Target, the bacterial transcription elongation factor GreA: MNGHKKIQVTKEGLDSIKDELDILIEVKRPKVVERLSNARTQGDLAENSDYHNAKDELEFLDGRIAELEDVLKNSEVLSQGSNGGGISVGTKVTLKTNGQKHIFHIVGEWEADPIQKKISHTSPLGHALIGKRVGEKVEVEAPVGKVIYEILSIE

Starting design, a 65-residue minibinder: GKKLTFRIRRLLRKYAKHLEELIEKGMDPEEVLEKIKELIQISMPPKDNEKMSKLLEKYFKKLKQ

A model of the two together, with the target as the first chain:
Amino acid sequence: MNGHKKIQVTKEGLDSIKDELDILIEVKRPKVVERLSNARTQGDLAENSDYHNAKDELEFLDGRIAELEDVLKNSEVLSQGSNGGGISVGTKVTLKTNGQKHIFHIVGEWEADPIQKKISHTSPLGHALIGKRVGEKVEVEAPVGKVIYEILSIE
Amino acid sequence: GKKLTFRIRRLLRKYAKHLEELIEKGMDPEEVLEKIKELIQISMPPKDNEKMSKLLEKYFKKLKQ
């Protein structure tokens, strides 16, 4: 349990959260509320798929809004370090493994999104990369066994 | 099980949609699932990665039924 830890985010992540929150509150939620209102006037709510879809979306939106507000209230901005060009949170890295190149962004835990190539600094790969430089190799435990990544570039 | 954060539920919905899109493009379903699970394992904090992988597997098994 991390009862006293603040939520760790990058500055870019925090700004993105503010932008998303604005869109959810000012644009998306009013549209879903309008859809619910329109569906309600049609009479048979139990059989109205548009009503049920809109109700589900509103619940999801309200949950998302609450989560983003909590992050804004309890967040701590991670410093982007520039320790002589070593990898830190906020760094974009190009890695090589098995002859293939992969581009990843090192982010805070809240921002992690594997399919978007955003890896948490506390993940196996992210943790191994922190502080490393171009030309270094890191070994990471994956489901298929140990995998070695070579750092090709850092931005 | 334990309650999921809304963040994890949102990612899982996104990944389920991504899985369906790749399969629709003709990729092998089992291969796609394993690729996504591998990305989760190396990219997410240890506290989250196993839970996400298990839930994605459960979703995938329901699709096969």

The site has a helical stretch carrying target F60, G63, R64 and E67, which faces the binder's first helix. Nearby, target E109 to I115 offer both acidic and nonpolar side chains. The binder's second helix ends against target S120 to L125 and P143.

All structures and binding outcomes here come from computation, not experiment. Each design is compared with its parent, the best design so far.

## Design 1

Problem: How do T5S, near the binder's N-terminus, and Q41F, in helix 2, affect the starting design?

Solution: Predicted affinity is higher, and this design becomes the parent. S5 hydrogen-bonds to target E67, where T5 had no stable contact. Q41 rested against target P143, and F41 also covers A142, a nonpolar patch that plausibly suits a ring. Either substitution could supply the gain.

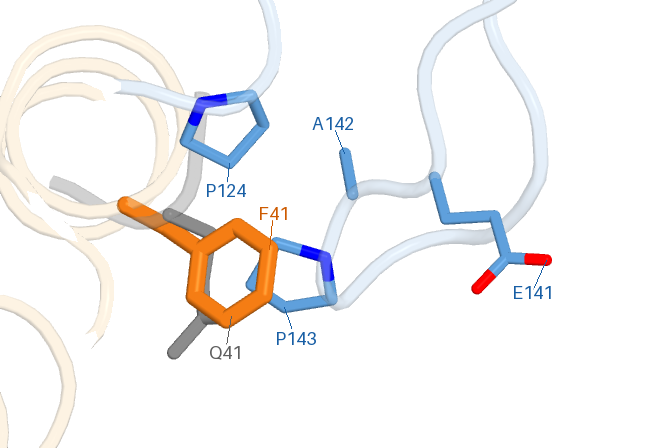
Q41F beside target A142 and P143, with the old side chain gray, the new one orange and target residues blue. These views use one predicted model apiece and draw its polar contacts as dashes; a bond that most other predictions lack is treated as absent in the text.

## Design 2

Problem: What follows from K14N in helix 1 with M44F in the loop after helix 2?

Solution: Predicted binding is reduced. Neutral N14 gives up the salt bridge from K14 to target D113, and binder L11 also leaves D113. F44 touches target A112 and P114 just as methionine did. The lost charge pair is a likely cost, though F44 may contribute.

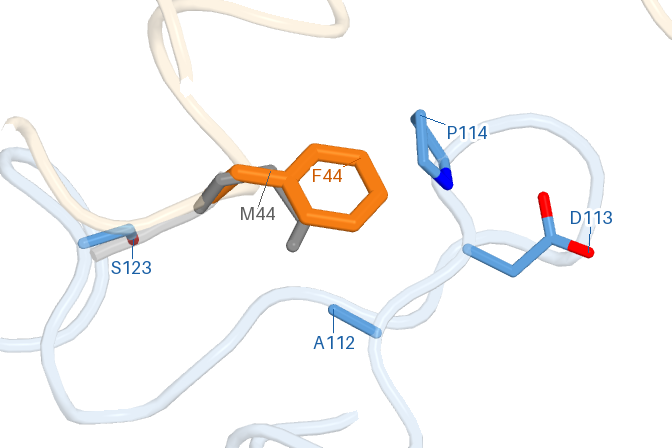
M44F near target A112, D113 and P114.

## Design 3

Problem: How does the binder fare with S43F at the end of helix 2 and P45R just beyond it?

Solution: It ranks lower. F43 keeps serine's backbone hydrogen bond to target S120 and adds contact with target F104 and L125. R45 forms a salt bridge with target E109 but loses proline's contact with S120. Meanwhile, hydrogen bonds from binder R7 to target E67 and binder Y15 to target D113 disappear, suggesting that the local gains unsettle helix 1.

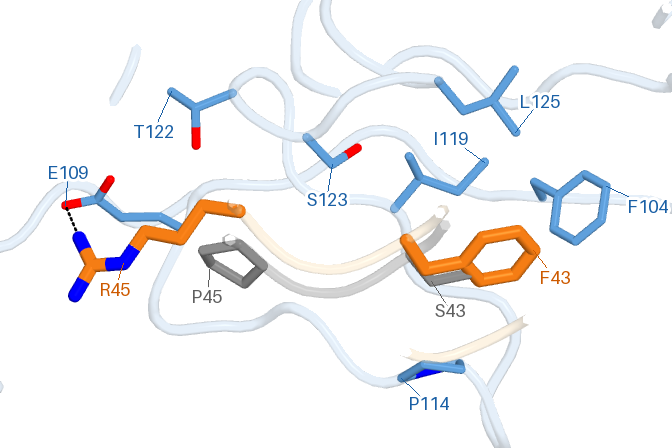
S43F and P45R among target F104, E109, P114, I119 and L125.

## Design 4

Problem: What happens when F6L in helix 1 accompanies S43D?

Solution: Predicted affinity is far lower, and the binder cannot be placed reliably. In the parent, F6 lies against target G63 and E67, while S43 sits by target P114 and I119. Burying a charge beside those nonpolar residues may be costly, though F6L is not tested separately.

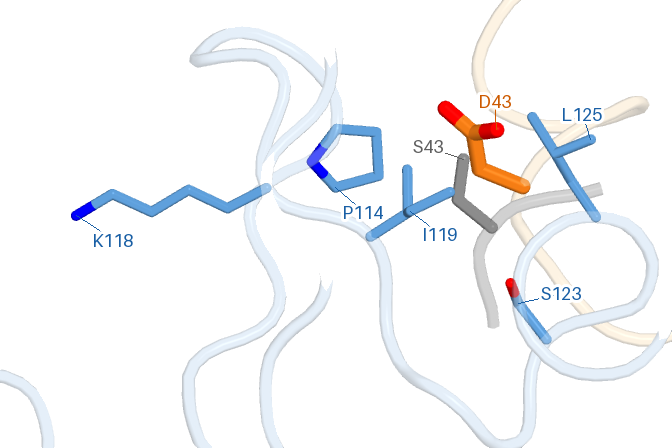
S43D near target P114, I119 and L125.

## Design 5

Problem: What is the effect of S43K together with the loop substitution P46Q?

Solution: Predicted binding is greatly reduced, with no dependable model of the complex. The parent's P46 only grazes target T122 to P124, although its rigidity may shape the loop. Lysine brings length and charge to serine's place beside target P114 and I119, a plausible mismatch.

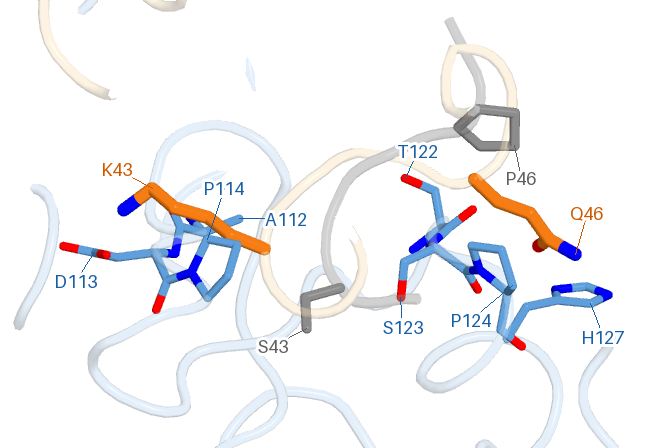
S43K and P46Q, laid onto the parent's pose, near target P114, T122, S123 and P124.

## Design 6

Problem: How do F41L and I42V, neighbors in helix 2, compare with the parent?

Solution: Predicted binding is essentially unchanged, so the parent stays. L41 retains target P143 but loses A142. V42 preserves isoleucine's backbone hydrogen bonds to target S123 and L125, still rests on L125 and also touches target V140. Backbone bonds need no particular side chain, which may explain the tolerance.

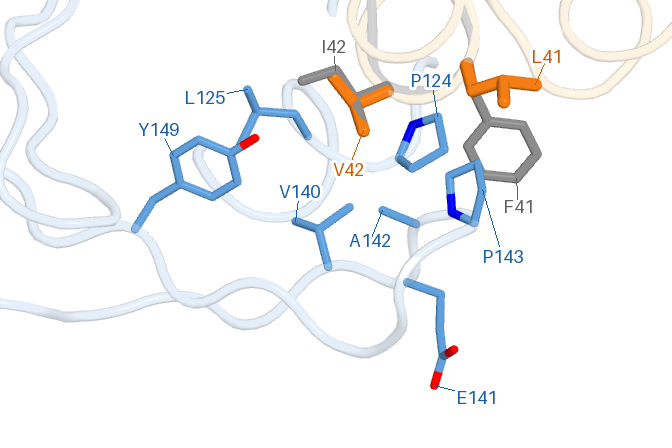
F41L and I42V near target L125, V140, A142 and P143.

## Design 7

Problem: What do R7Y in helix 1 and S43W do together?

Solution: The design ranks far lower, and its position on the target is uncertain. The parent's R7 hydrogen-bonds to the backbone of target E109, W110 and A112, a network tyrosine is unlikely to reproduce. Tryptophan may also be too bulky for serine's place by target P114 and I119. The two effects cannot be separated.

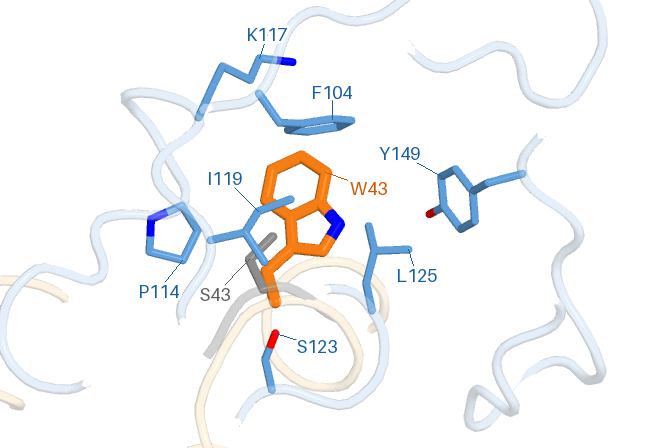
S43W among target F104, P114, I119 and L125.

## Design 8

Problem: Where does F6N with F41Y leave the design?

Solution: It ranks about level with the parent and is not carried forward. N6 only brushes target G63 and E67, where phenylalanine made firm contact. Y41 keeps target A142 and P143 and adds P124. A gain may offset a loss, or both substitutions may matter little.

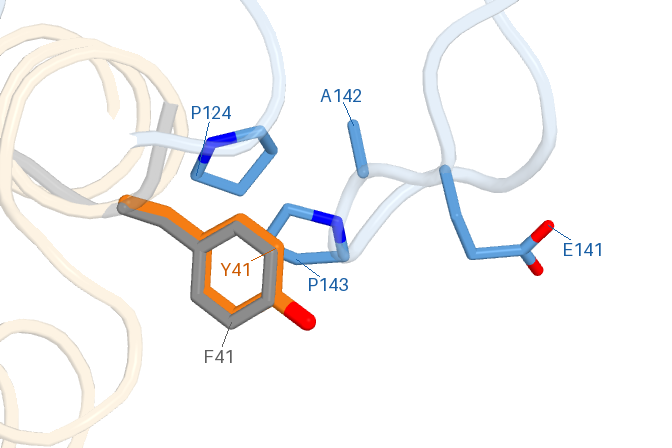
F41Y beside target P124, A142 and P143.

## Design 9

Problem: What comes of the adjacent helix 1 substitutions F6Y and R7F?

Solution: Predicted affinity is much higher, making this the new parent. Y6 keeps target G63 and E67, extends to F60 and R64, and hydrogen-bonds to E59. F7 gives up arginine's hydrogen bonds to the loop around target W110 and instead lies against R64, W110, E111 and A112. Both residues keep backbone hydrogen bonds to target E67. Broad aromatic contact appears to outweigh the lost polar network, although the credit belongs to the pair.

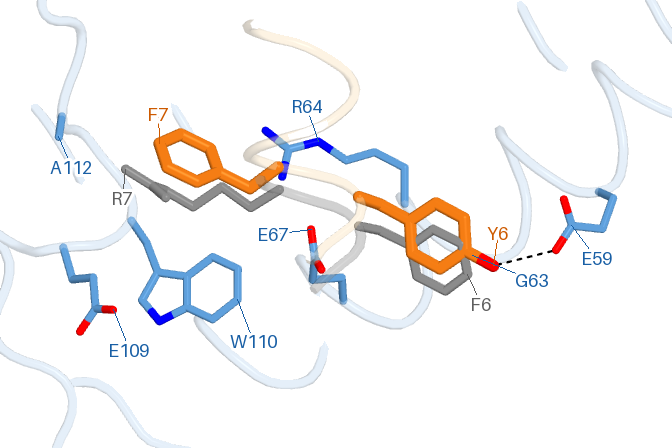
F6Y and R7F near target E59, R64, E67, W110 and A112.

## Design 10

Problem: How does helix 2 respond to I36L and L39M?

Solution: Predicted binding is sharply reduced. L36 still touches target I115. M39 keeps target P114 but loses leucine's contact with K117, and binder F7 loses target E111. These small shifts do not explain so large a drop.

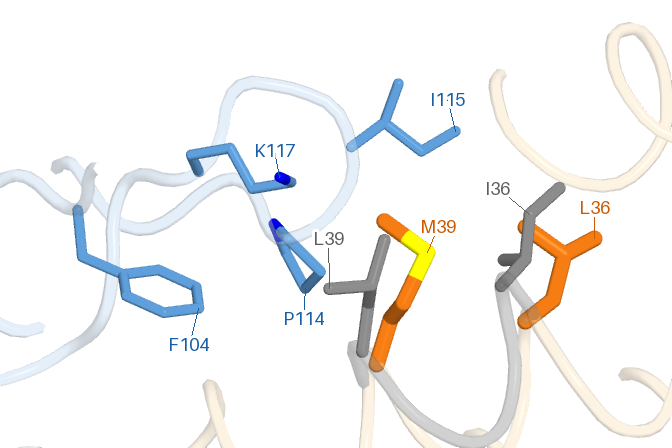
I36L and L39M near target P114, I115 and K117.

## Design 11

Problem: What results from D48M in the loop and L56F in helix 3?

Solution: This design ranks far lower. M48 removes a negative charge near target E109, which should help, but scarcely reaches the target. Neither residue at position 56 makes a stable target contact. Binder S5 loses target W110, and binder Y6 loses target R64 and its backbone bond to E67, so an indirect effect through the fold is possible.

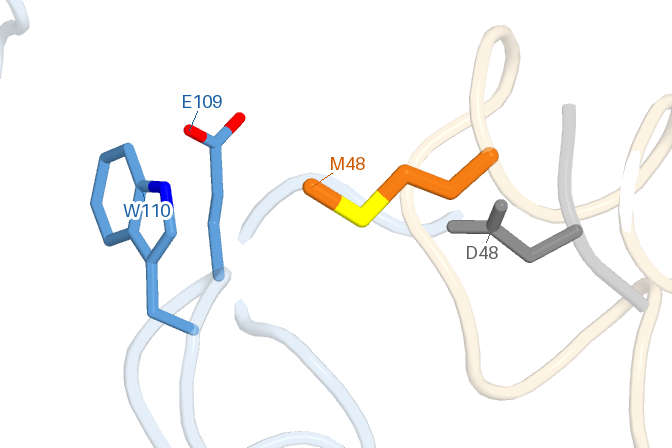
D48M near target E109 and W110.

## Design 12

Problem: How do Y6R and P45S change the picture?

Solution: Predicted affinity falls far below the parent's. R6 merely skims target F60, abandoning tyrosine's broad contact from E59 to E67, and binder F7 loses its backbone bond to target E67. S45 lacks proline's close contact with target E109 and S120. Both ends of the interface seem to loosen.

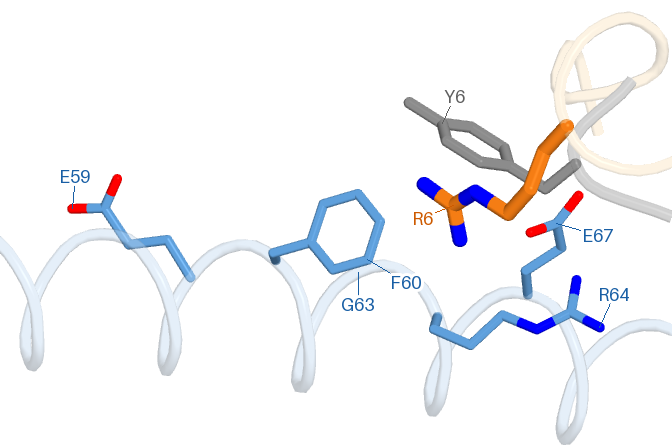
Y6R beside target E59, F60, G63, R64 and E67.

## Design 13

Problem: What is the outcome of F41H with L55E in helix 3?

Solution: Predicted binding is about the same, and the parent is kept. H41 covers target A142 and P143 as phenylalanine does, adding a hydrogen bond to the backbone of target E141. Position 55 stays clear of the target. Position 41 appears to accept a polar ring too.

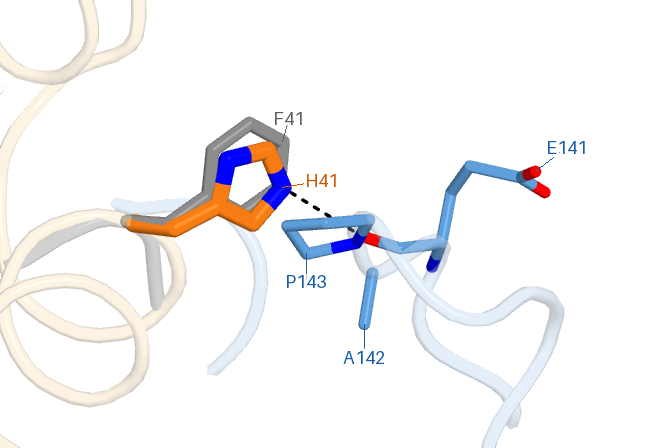
F41H beside target E141, A142 and P143.

## Design 14

Problem: What happens when P45S is paired with L11E in helix 1?

Solution: Predicted binding is greatly reduced, and no trustworthy pose emerges. The parent's L11 lies against target D113, so glutamate would probably bring two negative charges together. P45S again removes the proline that meets target E109 and S120, and may share the blame.

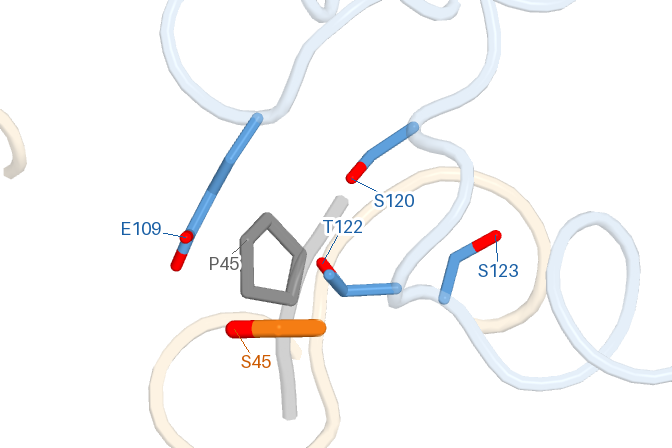
P45S near target E109, S120, T122 and S123.

## Design 15

Problem: How does R10D in helix 1 combine with M44F?

Solution: Predicted affinity is lower. R10 forms a salt bridge with target E20 but sits near the like-charged target R64. D10 touches target F60 and swaps that bridge for repulsion from E20. F44 again keeps target A112 and P114, while binder K14 loses its salt bridge and binder I42 its backbone bond to target L125. Either substitution could be responsible.

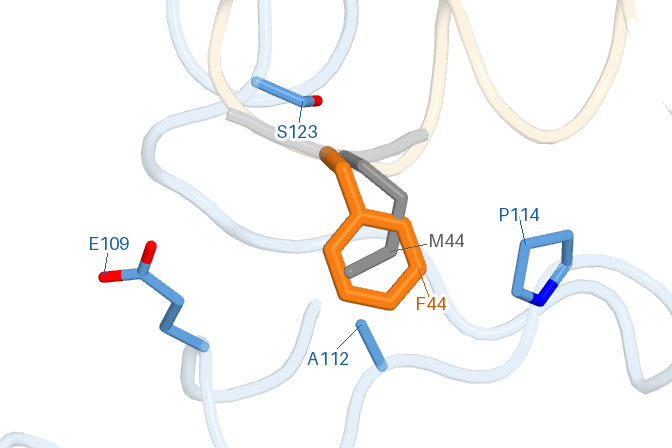
M44F near target E109, A112, P114 and S123.

## Design 16

Problem: What do R10I and Y15H, both in helix 1, bring about?

Solution: Predicted binding is improved, and this design replaces the parent. I10 gives up the salt bridge to target E20 but lies against target F60 and R64 without repulsion. With opposite charges nearby, a nonpolar residue may fit better than either arginine or aspartate. H15 loses tyrosine's hydrogen bond to target D113 yet keeps contact with target P114 and I115, including the bond to the I115 backbone. Neither substitution is tested alone.

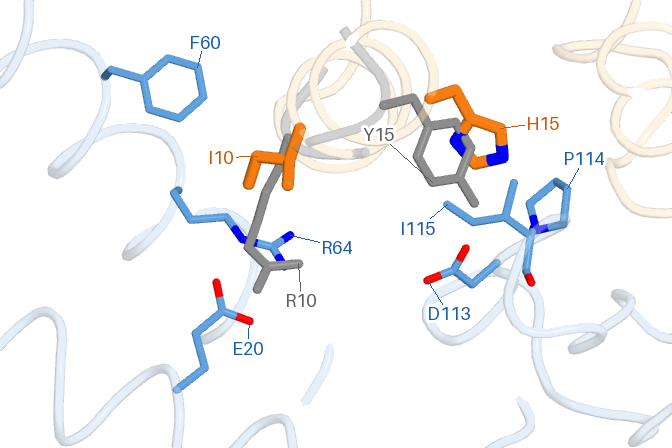
R10I and Y15H near target E20, F60, R64, P114 and I115.

## Design 17

Problem: How does the binder fare with H18D in helix 1 and I42Y?

Solution: It ranks far lower and has no reliable placement. The parent's H18 rests on target I115, a poor partner for aspartate. I42 nestles against target F104 and L125, where tyrosine may crowd the backbone hydrogen bonds that valine preserved.

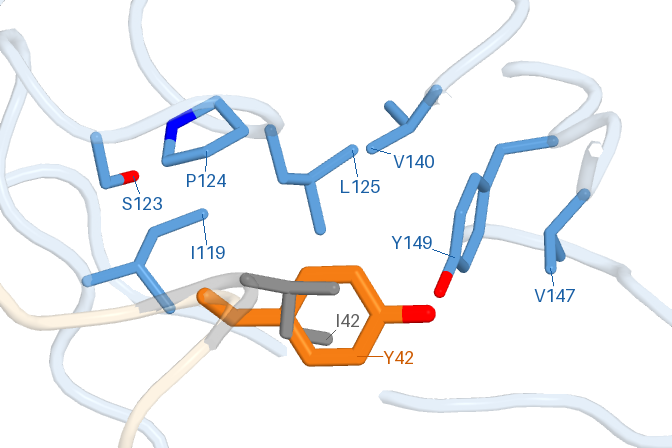
I42Y, laid onto the parent's pose, near target S123, L125, V140 and Y149.

## Design 18

Problem: What is the effect of Y6R together with H18M?

Solution: Predicted affinity is much lower. M18 keeps contact with target I115. R6 retains only target F60 from tyrosine's contacts and approaches the positively charged target K28. As in design 12, binder S5 loses target W110 and binder F7 loses its bond to target E67, which points toward Y6R as the main cost.

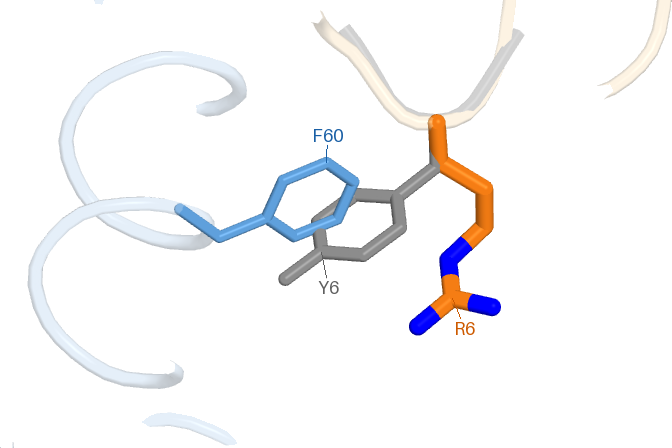
Y6R near target F60, with the old binder laid onto the new pose.

## The resulting binder

Design 16 is the best overall. It carries T5S, F6Y, R7F, R10I, Y15H and Q41F, ranks far higher than the starting design and has a confidently predicted interface.

Final sequence: GKKLSYFIRILLRKHAKHLEELIEKGMDPEEVLEKIKELIFISMPPKDNEKMSKLLEKYFKKLKQ

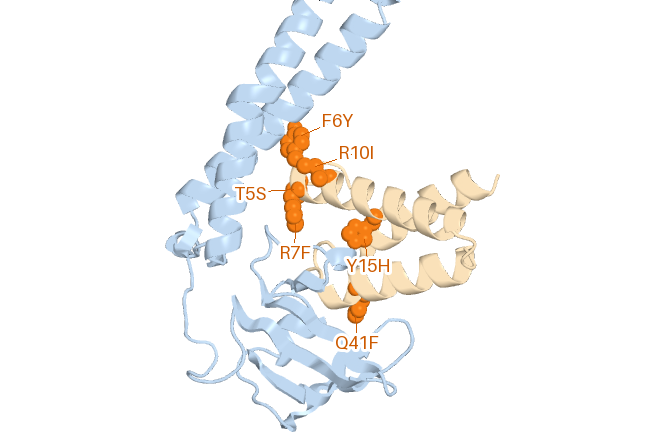
The whole final complex, with the target pale blue, the binder pale orange and side chains that differ from the start as orange spheres.

## What this target wants

Because the substitutions come in pairs, these preferences are inferences. In helix 1, the predictions favor aromatic residues at binder positions 6 and 7, spanning target F60 to E67 and W110, and a nonpolar residue at 10 against target F60 and R64. They also favor keeping L11 and the positive K14 beside target D113, with histidines at 15 and 18 along target I115.

In helix 2 and its loop, the predictions favor a compact branched residue at 42 and a small serine at 43, whose backbones bond to target S120, S123 and L125. L39, M44 and P45 are best retained. Position 41, over target P143, is more forgiving, accepting phenylalanine, tyrosine, histidine or leucine.

The predictions disfavor arginine at 6, acidic residues at 10, 11 or 18, tyrosine at 42, and bulk or charge at 43. Even conservative or peripheral substitutions, such as I36L with L39M or D48M with L56F, can carry a large predicted cost.